# Minibinder design against a putative gamma-glutamylcyclotransferase

A methionine on one of the target's helices stands out at this site, a flexible, greasy side chain alongside a patch of tyrosines and phenylalanines. The target is a putative gamma-glutamylcyclotransferase from Gammaproteobacteria, possibly a single domain of it, and the binder is an 81-residue helical minibinder. All structures and outcomes here are computed predictions, with no binding measured.

Target sequence: MSDHLFCYGTLMEPRVLQMVTGKDFTLQDATLIGYSRYLVKGADYPGVVQNPAGETVGKLCLGVTASHLKALDRFEGDLYRRQLVKVKGHLGRTVNAWCYIVPRRAAMRLTKQEWMLEDYRVQFMKRYNIPLLP

Starting binder: DEEEEEALAALIFVIIRMIKHQGGGGGSYRPTLEEAKANVRELRRKRGISKRLIREAVRILKEEFKNNEYIQEYLDALAEV

Co-folded model of the target and the binder:
């Protein structure tokens, strides 16, 4: 059973990951081969769908327990299927990691717009008028 | 400060995910009052998530969703705990 999770969306924000799981994780750079990342229709967050020519740059989270995965499953909801995927890790080595995948039968739930974390940060803060706290 | 702003943004995002609709065609998810209280208790157990921060997030979200009675009731339950 793998204790790795590949994060490609809002879970790359450490505070989001901490609030969902209860643990602070150190994240490592990683790349998911064979998938493309797109914005979910009507949402602020992305999904990845199988695309043999694609790749998705993200983060690898280590030391994930079954309890953490249960909390993540509840948080991510029914759009995604959690499955093991091959990820190219820090030193170019391939490892197996859990990943929340949009199945191809649900691909119509995605736009064709690439999702980028920095775009999300800017748009989210602007949308909700998050003030600077003293 | 920037650390509190980032924490506030993350908290607002997490709360929205807890209350928002499941996909465009799947109907509305509306957690019960008891589910809302349980969610807040879980958030409070995480270190660094203060009652003050929860109240600030609720204040922002109540204004954003001011015309949604169900979300207002959910947010009231969050602030109560």
């Amino acid at each position: 059973m793998s204790d790795h999770l590949f994060c490609y969306g809002t879970l790359m924000e450490p505070r989001v990951l901490q609030m969902v799981t209860g643990k602070d994780f150190t994240l490592q750079d990683a790349t998911l081969i064979g998938y493309s990342r797109y914005l979910v229709k009507g949402a602020d967050y992305p999904g990845v769908v199988q695309n043999p020519a694609g790749e998705t740059v993200g983060k690898l989270c280590l030391g994930v327990t079954a309890s953490h995965l249960k909390a993540l499953d509840r948080f991510e909801g029914d759009l995604y299927r959690r499955q093991l995927v091959k990820v190219k890790g820090h030193l170019g080595r391939t490892v197996n990691a859990w990943c929340y995948i949009v199945p191809r039968r649900a691909a119509m739930r995605l736009t064709k717009q690439e999702w980028m974390l920095e775009d999300y940060r800017v748009q989210f803060m602007k949308r909700y008028n998050i003030p600077l706290l003293p | 400060d920037e650390e509190e702003e980032e924490a506030l943004a993350a908290l607002i995002f997490v709360i929205i995910r807890m209350i928002k609709h499941q996909g465009g065609g799947g109907g509305s998810y509306r957690p019960t009052l008891e589910e809302a209280k349980a969610n807040v208790r879980e958030l409070r157990r995480k270190r660094g998530i203060s009652k003050r921060l929860i109240r600030e997030a609720v204040r922002i979200l109540k204004e954003e969703f001011k015309n949604n009675e169900y979300i207002q009731e959910y947010l009231d339950a969050l602030a109560e705990v």

The binder's first helix makes most of the starting interface, touching the target's Met19, Tyr45, Phe75, Phe124 and Tyr128. Each step applies swaps to the reference, the best binder so far, and is compared with it.

1. The swaps are leucine 43 to lysine and glutamate 56 to valine. The leucine, in helix 2, rests on the target's Met19, while the glutamate, in helix 3, grazes its Pro131 and Leu133. The variant underperforms in silico and is dropped. Its placement on the target is too uncertain to read contacts from, so a clash of character between charged lysine and greasy methionine is only a guess.

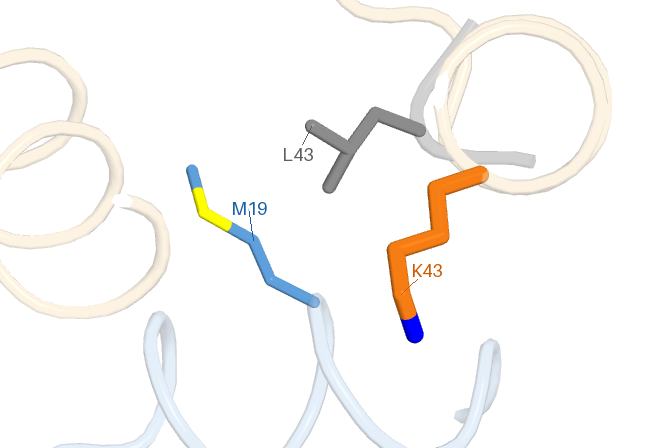
Leucine 43 to lysine near the target's Met19, with the old side chain in gray, the new one in orange and the target in blue. These views use one predicted model apiece and draw its polar contacts as dashes; the discussion ignores those that don't recur across predictions.

2. Helix 1 takes phenylalanine 13 to histidine and isoleucine 16 to glutamine. The phenylalanine sits among the target's Thr10, Val16, Tyr45, Tyr120 and Phe124, and the isoleucine lies against Phe124 and Tyr128. Predicted affinity rises, and this becomes the reference. The binder's His13 hydrogen-bonds to the target's Thr10, and its Gln16 and unchanged Glu64 both bond to the target's Tyr128. Supplying partners for these hydroxyls probably helps, though the swaps cannot be separated here.

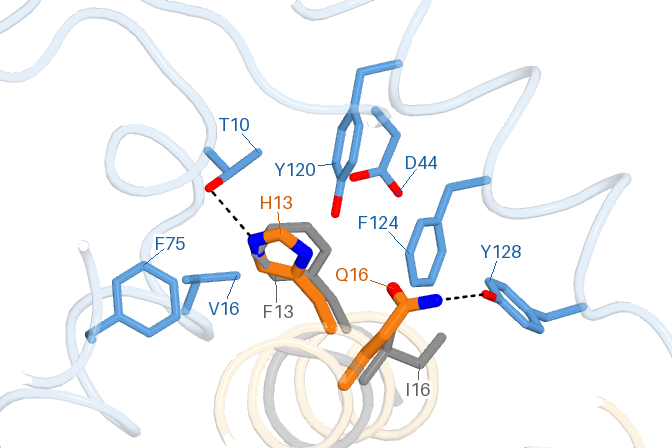
Phenylalanine 13 to histidine and isoleucine 16 to glutamine, with target residues including Thr10, Phe124 and Tyr128.

3. Next come histidine 21 to asparagine and glutamate 42 to asparagine. The histidine, in helix 1, bonds to the backbone of the target's Phe75 and touches Gly77; the glutamate, in helix 2, has no lasting contact. The modelled interaction gets stronger, and both swaps are carried forward. The binder's Asn21 bonds to the target backbone at both Phe75 and Glu76, suggesting that a small amide suits this spot. Its Asn42 stays clear of the target, but could contribute indirectly.

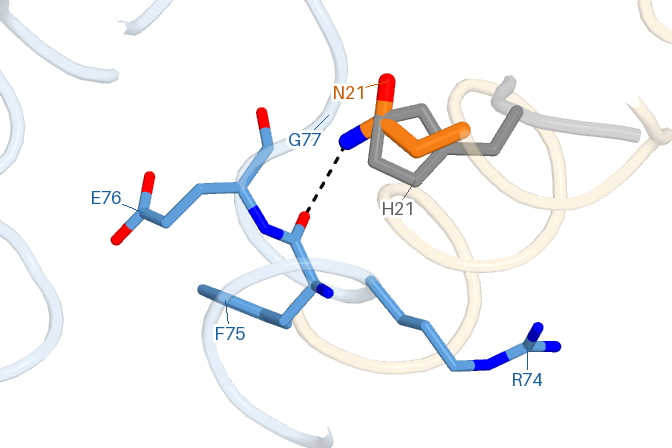
Histidine 21 to asparagine beside the target's Arg74, Phe75, Glu76 and Gly77.

4. This step pairs alanine 9 to phenylalanine with glutamate 64 to methionine. The alanine, in helix 1, meets the target's Phe124 and Met125, and the glutamate, in helix 3, bonds to Tyr128. Predicted affinity falls sharply, so the reference stands. The new ring also reaches the target's Glu13, Tyr120 and Arg121, while the methionine touches Tyr128 without bonding. Crowding, the lost bond or both may outweigh the added contact.

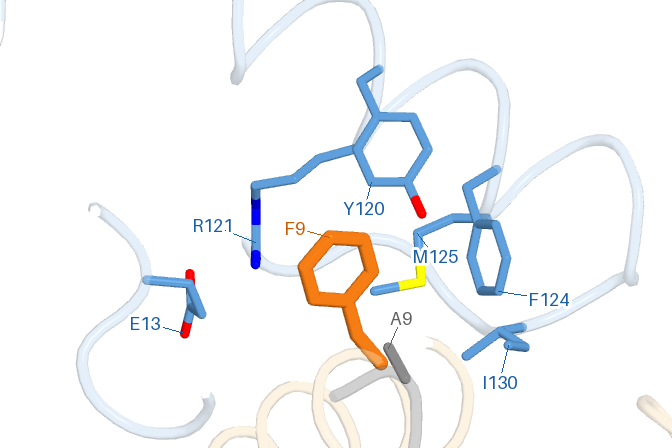
Alanine 9 to phenylalanine among the target's Glu13, Tyr120, Arg121, Phe124 and Met125.

5. Both swaps fall in helix 1: glutamate 6 to aspartate and arginine 17 to isoleucine. The glutamate brushes the target's Arg15. The arginine lies along Tyr45 and Phe75, bonds to the backbone of Phe75 and Glu76, and forms a salt bridge with Glu76. The pair underperforms in silico and is discarded. The aspartate just reaches the target's Met125, and the isoleucine keeps the aromatic contacts but none of the polar ones, the likelier cost.

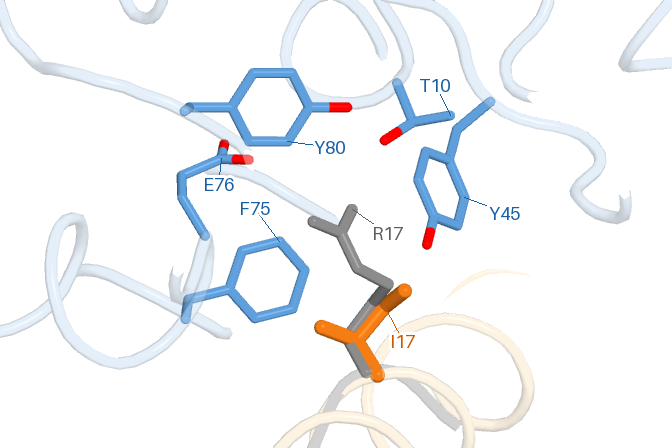
Arginine 17 to isoleucine, with the target's Tyr45, Phe75 and Glu76.

6. The binder receives leucine 8 to lysine and glutamate 64 to alanine. The leucine, in helix 1, touches the target's Ile130, and the glutamate bonds to Tyr128. The modelled interaction gets weaker, and neither swap is kept. Lysine finds no stable partner, and alanine touches the tyrosine but cannot bond to its hydroxyl. Either loss could matter.

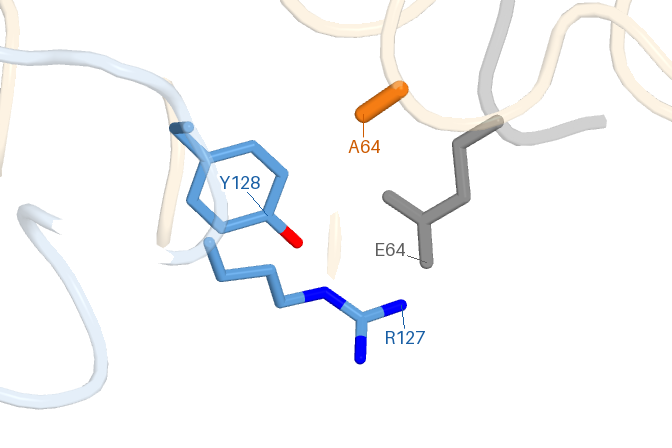
Glutamate 64 to alanine next to the target's Arg127 and Tyr128.

7. Helix 1 gets leucine 11 to isoleucine and glutamine 16 to asparagine. The leucine leans on the target's Met19, and the glutamine bonds to Tyr128. Predicted affinity falls steeply, leaving the reference in place. Asparagine keeps the bond, but isoleucine hardly reaches the methionine, and the binder's Ala10 loses the target's Val16 and Met19. These similar side chains may seat the helix less snugly; both are also poorer helix formers than those they replace.

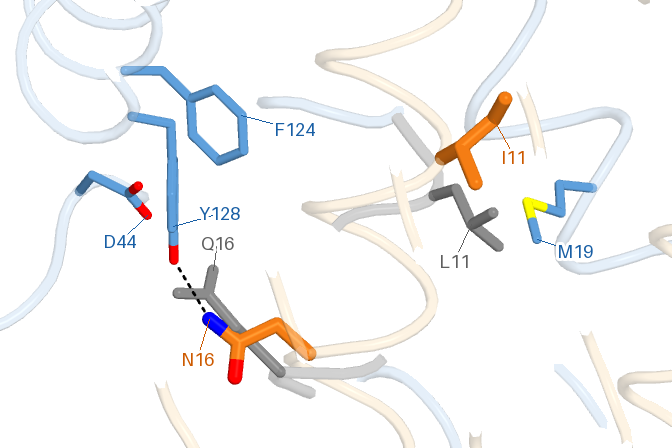
Leucine 11 to isoleucine and glutamine 16 to asparagine, with the target's Met19, Asp44, Phe124 and Tyr128.

8. Here the swaps are histidine 13 to phenylalanine and glutamine 22 to leucine. The histidine bonds to the target's Thr10 amid Val16, Tyr45 and Phe124; the glutamine, in the loop after helix 1, skims Arg74. The variant underperforms badly in silico and is set aside. Leucine makes no lasting contact. Phenylalanine adds the target's Phe75 and Tyr120 but gives up the Thr10 bond, which suggests that this largely hydrophobic pocket needs a polar partner.

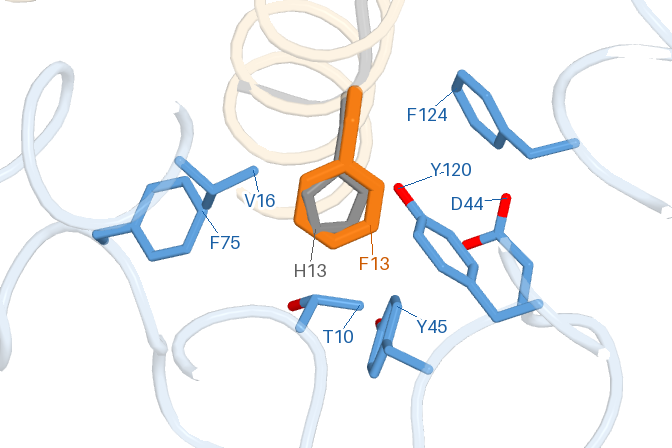
Histidine 13 to phenylalanine among the target's Thr10, Val16, Tyr45, Phe75, Tyr120 and Phe124.

9. Glutamine 22 to leucine returns, now with arginine 47 to methionine. The glutamine skims the target's Arg74, and the arginine, in the loop after helix 2, bonds to the backbone of Met19 and Val20 and touches Gly22. Predicted affinity holds about level, and the reference stays. Methionine lies against the target's Gln18, Met19 and Gly22, perhaps offsetting the lost bonds. The leucine again touches nothing steadily and seems tolerated, pointing to position 13 as the problem in step 8.

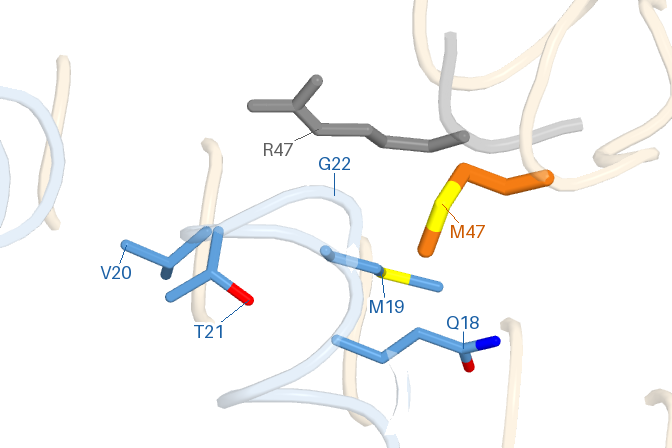
Arginine 47 to methionine along the target's Gln18 through Gly22.

10. This step combines glutamine 16 to glutamate with arginine 17 to histidine. The glutamine bonds to the target's Tyr128, and the arginine grips Phe75 and Glu76. The modelled interaction gets much weaker, and the pair is dropped. The new glutamate keeps the bond and gains a salt bridge with the target's Arg127, but sits near its like-charged Asp44. Histidine loses both links to the target's Glu76, and the binder's Glu64 stops bonding to Tyr128. Repulsion and lost bonds may both contribute.

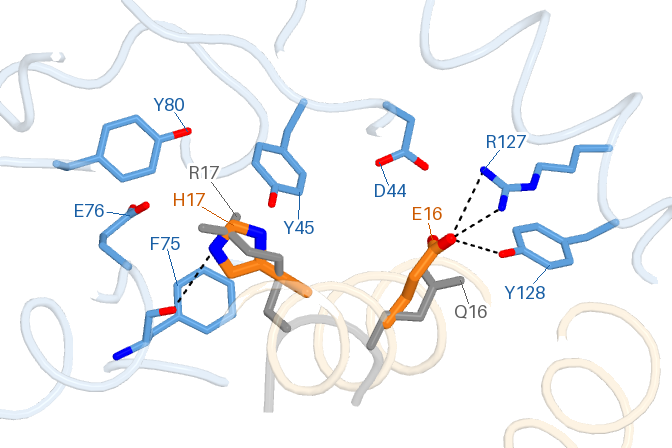
Glutamine 16 to glutamate and arginine 17 to histidine, with target residues including Asp44, Glu76, Arg127 and Tyr128.

11. The swaps, both in helix 1, are glutamate 6 to methionine and isoleucine 12 to leucine. The glutamate brushes the target's Arg15, and the isoleucine nestles against Phe124 and Tyr128. Predicted affinity falls, so neither is retained. Methionine makes fuller contact with the arginine and leucine meets the same rings, so the contacts do not explain the drop.

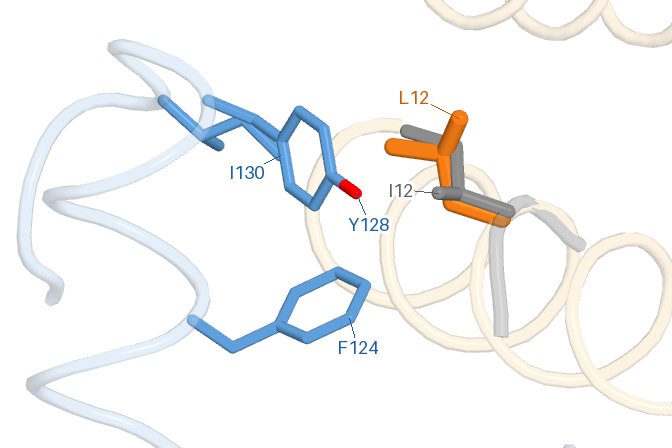
Isoleucine 12 to leucine beside the target's Phe124, Tyr128 and Ile130.

12. Isoleucine 12 to methionine goes in with arginine 17 to isoleucine. The old isoleucine touches the target's Phe124 and Tyr128, and the arginine bonds to Phe75 and Glu76. This design underperforms by a wide margin in silico and is discarded. Methionine extends to the target's Ile130, but position 17 again loses its polar links, and the binder's His13 slips off the target's Tyr45 and Phe124. The larger drop than in step 5 hints that methionine adds a cost.

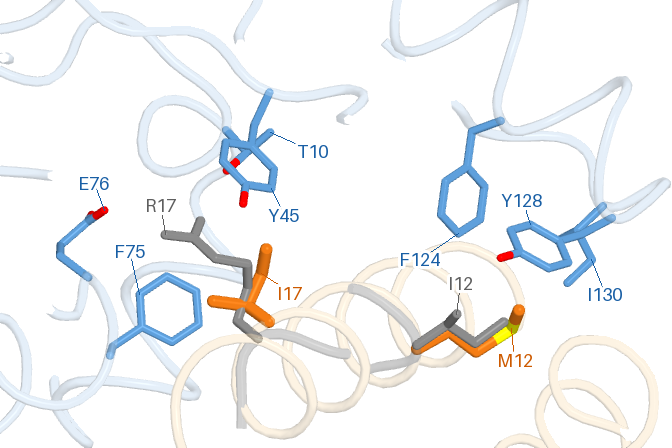
Isoleucine 12 to methionine and arginine 17 to isoleucine, with target residues including Phe75, Glu76, Phe124, Tyr128 and Ile130.

13. The next pair is asparagine 39 to aspartate and lysine 46 to methionine. The asparagine, in helix 2, has no lasting contact, and the lysine, in the following loop, grazes the target's Gly22. The variant outperforms the reference in silico and replaces it. The binder's Asp39 forms a salt bridge with the target's Arg74, and its Met46 and Leu43 settle on Met19, while its Arg47 shifts to a backbone bond with Arg15. Charge pairing and hydrophobic cover are both plausible gains.

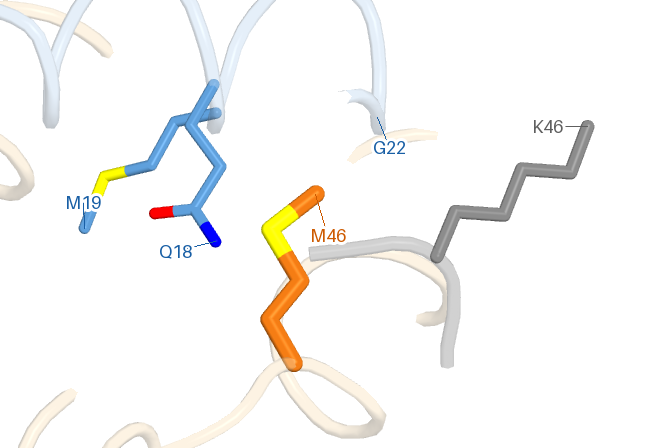
Lysine 46 to methionine near the target's Gln18, Met19 and Gly22, with the old binder laid onto the new pose.

14. Helix 1 takes isoleucine 12 to valine and methionine 18 to arginine. The isoleucine touches the target's Phe124 and Tyr128, while the methionine has no regular partner. The modelled interaction gets weaker, and the reference is unchanged. Valine meets the same rings and arginine bonds to the backbone of the target's Met19, but the binder's Ala10 loses the target's Arg15 and Val16. A slightly altered seating of the helix may be responsible.

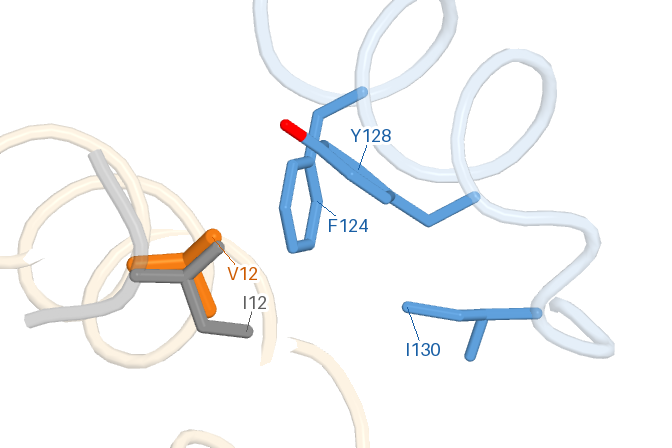
Isoleucine 12 to valine, with the target's Phe124, Tyr128 and Ile130.

15. The swaps are glutamate 6 to leucine and isoleucine 60 to arginine. The glutamate now has no steady partner, and the isoleucine, in helix 3, rests on the target's Tyr128. Predicted affinity falls a long way, and both are left behind. Leucine only brushes the target's Met125, while arginine stays on Tyr128 and bonds to its backbone. The binder's Glu35 and Leu43 lose the target's Arg74 and Met19 respectively, so the charged newcomer may disturb the wider fit.

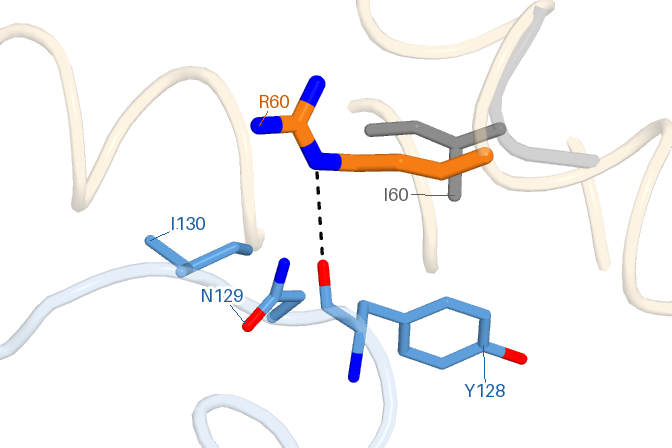
Isoleucine 60 to arginine near the target's Tyr128, Asn129 and Ile130.

16. This step makes arginine 17 to lysine and arginine 47 to tyrosine. The first grips the target's Phe75 and Glu76; the second has a backbone bond to Arg15, close to its like charge. The modelled interaction gets far weaker, so the reference holds. Tyrosine bonds to the target backbone from Gly22 to Asp24, and lysine keeps the Glu76 salt bridge but loses the backbone bonds. Charge alone seems insufficient at position 17, though the tyrosine may share the blame.

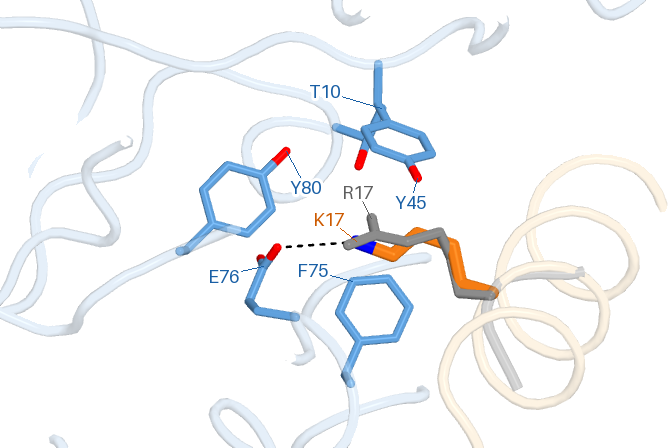
Arginine 17 to lysine among the target's Tyr45, Phe75, Glu76 and Tyr80.

17. Glutamate 5 to tyrosine accompanies glutamate 64 to arginine. The first, early in helix 1, lies on the target's Ile130 and Pro131, and the second bonds to Tyr128. In silico the pair underperforms heavily, and it is not kept. The new tyrosine trades the target's Ile130 for Leu133. The arginine loses the hydrogen bond and brings positive charge near the target's Arg127, both likely penalties.

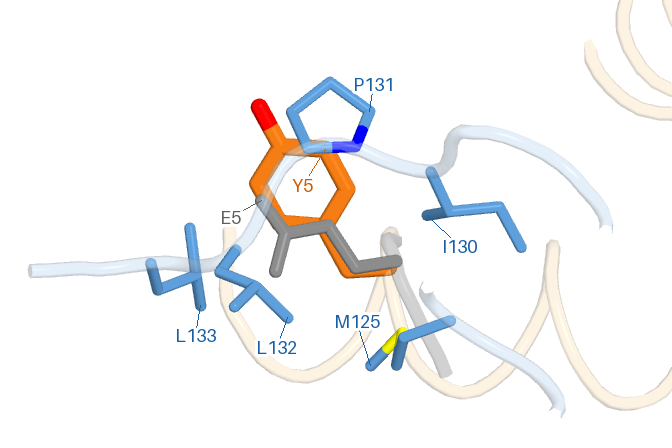
Glutamate 5 to tyrosine beside the target's Met125 and Ile130 through Leu133.

18. The swaps are glutamate 35 to tyrosine and glutamate 64 to asparagine. The first, in helix 2, lies against the target's Arg74, and the second bonds to Tyr128. Predicted affinity falls markedly, and the reference stays. The new tyrosine scarcely meets the arginine, while asparagine touches Tyr128 without bonding, perhaps for lack of reach. Losing an acid beside the target's Arg74 may add to the cost.

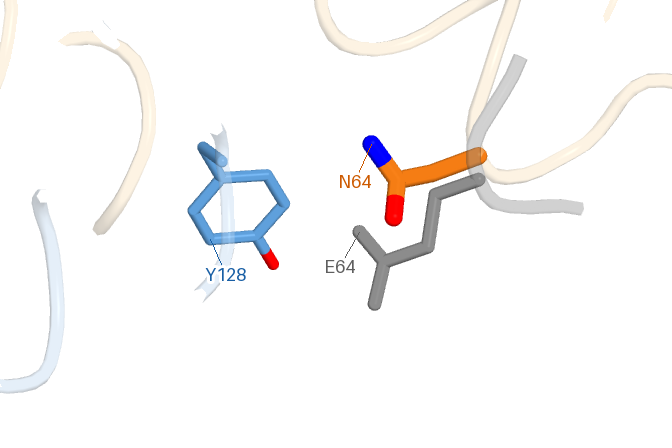
Glutamate 64 to asparagine next to the target's Tyr128.

The best design is the reference from step 13, which far outperforms the start in silico and has a confidently predicted interface. It carries His13, Gln16, Asn21, Asp39, Asn42 and Met46, from steps 2, 3 and 13.

Final binder: DEEEEEALAALIHVIQRMIKNQGGGGGSYRPTLEEAKADVRNLRRMRGISKRLIREAVRILKEEFKNNEYIQEYLDALAEV

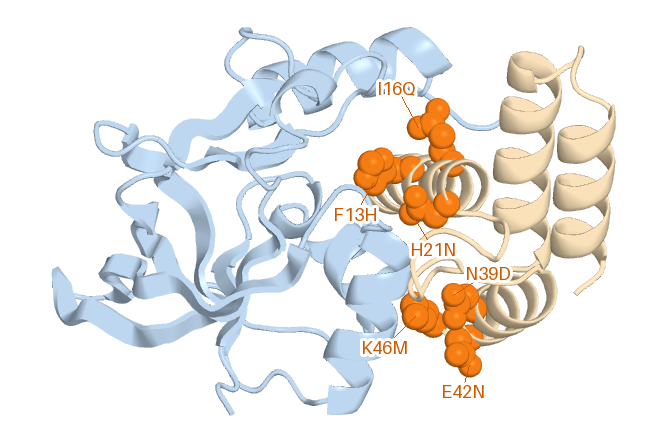
The final complex, with the target in pale blue, the binder in pale orange and side chains that differ from the start as orange spheres.

Because every step makes two swaps, conclusions about single positions are inferences. The predictions favor a first helix that combines hydrophobic fit with well-placed polar groups: histidine at 13 for the target's Thr10, neutral glutamine at 16 for Tyr128, asparagine at 21 for the Phe75 backbone, and arginine at 17 for Phe75 and Glu76. Every replacement of that arginine loses the bond to the target's Glu76 backbone and comes with lower predicted affinity. Likewise, no substitute tried for the binder's Glu64 keeps its bond to the target's Tyr128, and all those designs underperform in silico.

Around the target's Met19, the predictions favor hydrophobic cover from the binder's Leu11, Leu43 and Met46. The target's Phe124 and Tyr128 appear best served by small Ala9 and by Ile12 and Ile60 on the binder, and its Arg74 by the binder's acidic Glu35 and Asp39. Binder positions 22 and 47 appear to allow some variation.

The predictions argue against bulk at binder position 9, a purely hydrophobic ring at 13, negative charge near the target's Asp44 and positive charge near its Arg127. They also caution against assuming that similar side chains are interchangeable at binder positions 11, 12, 16 and 17, or that extra contacts make up for a lost hydrogen bond.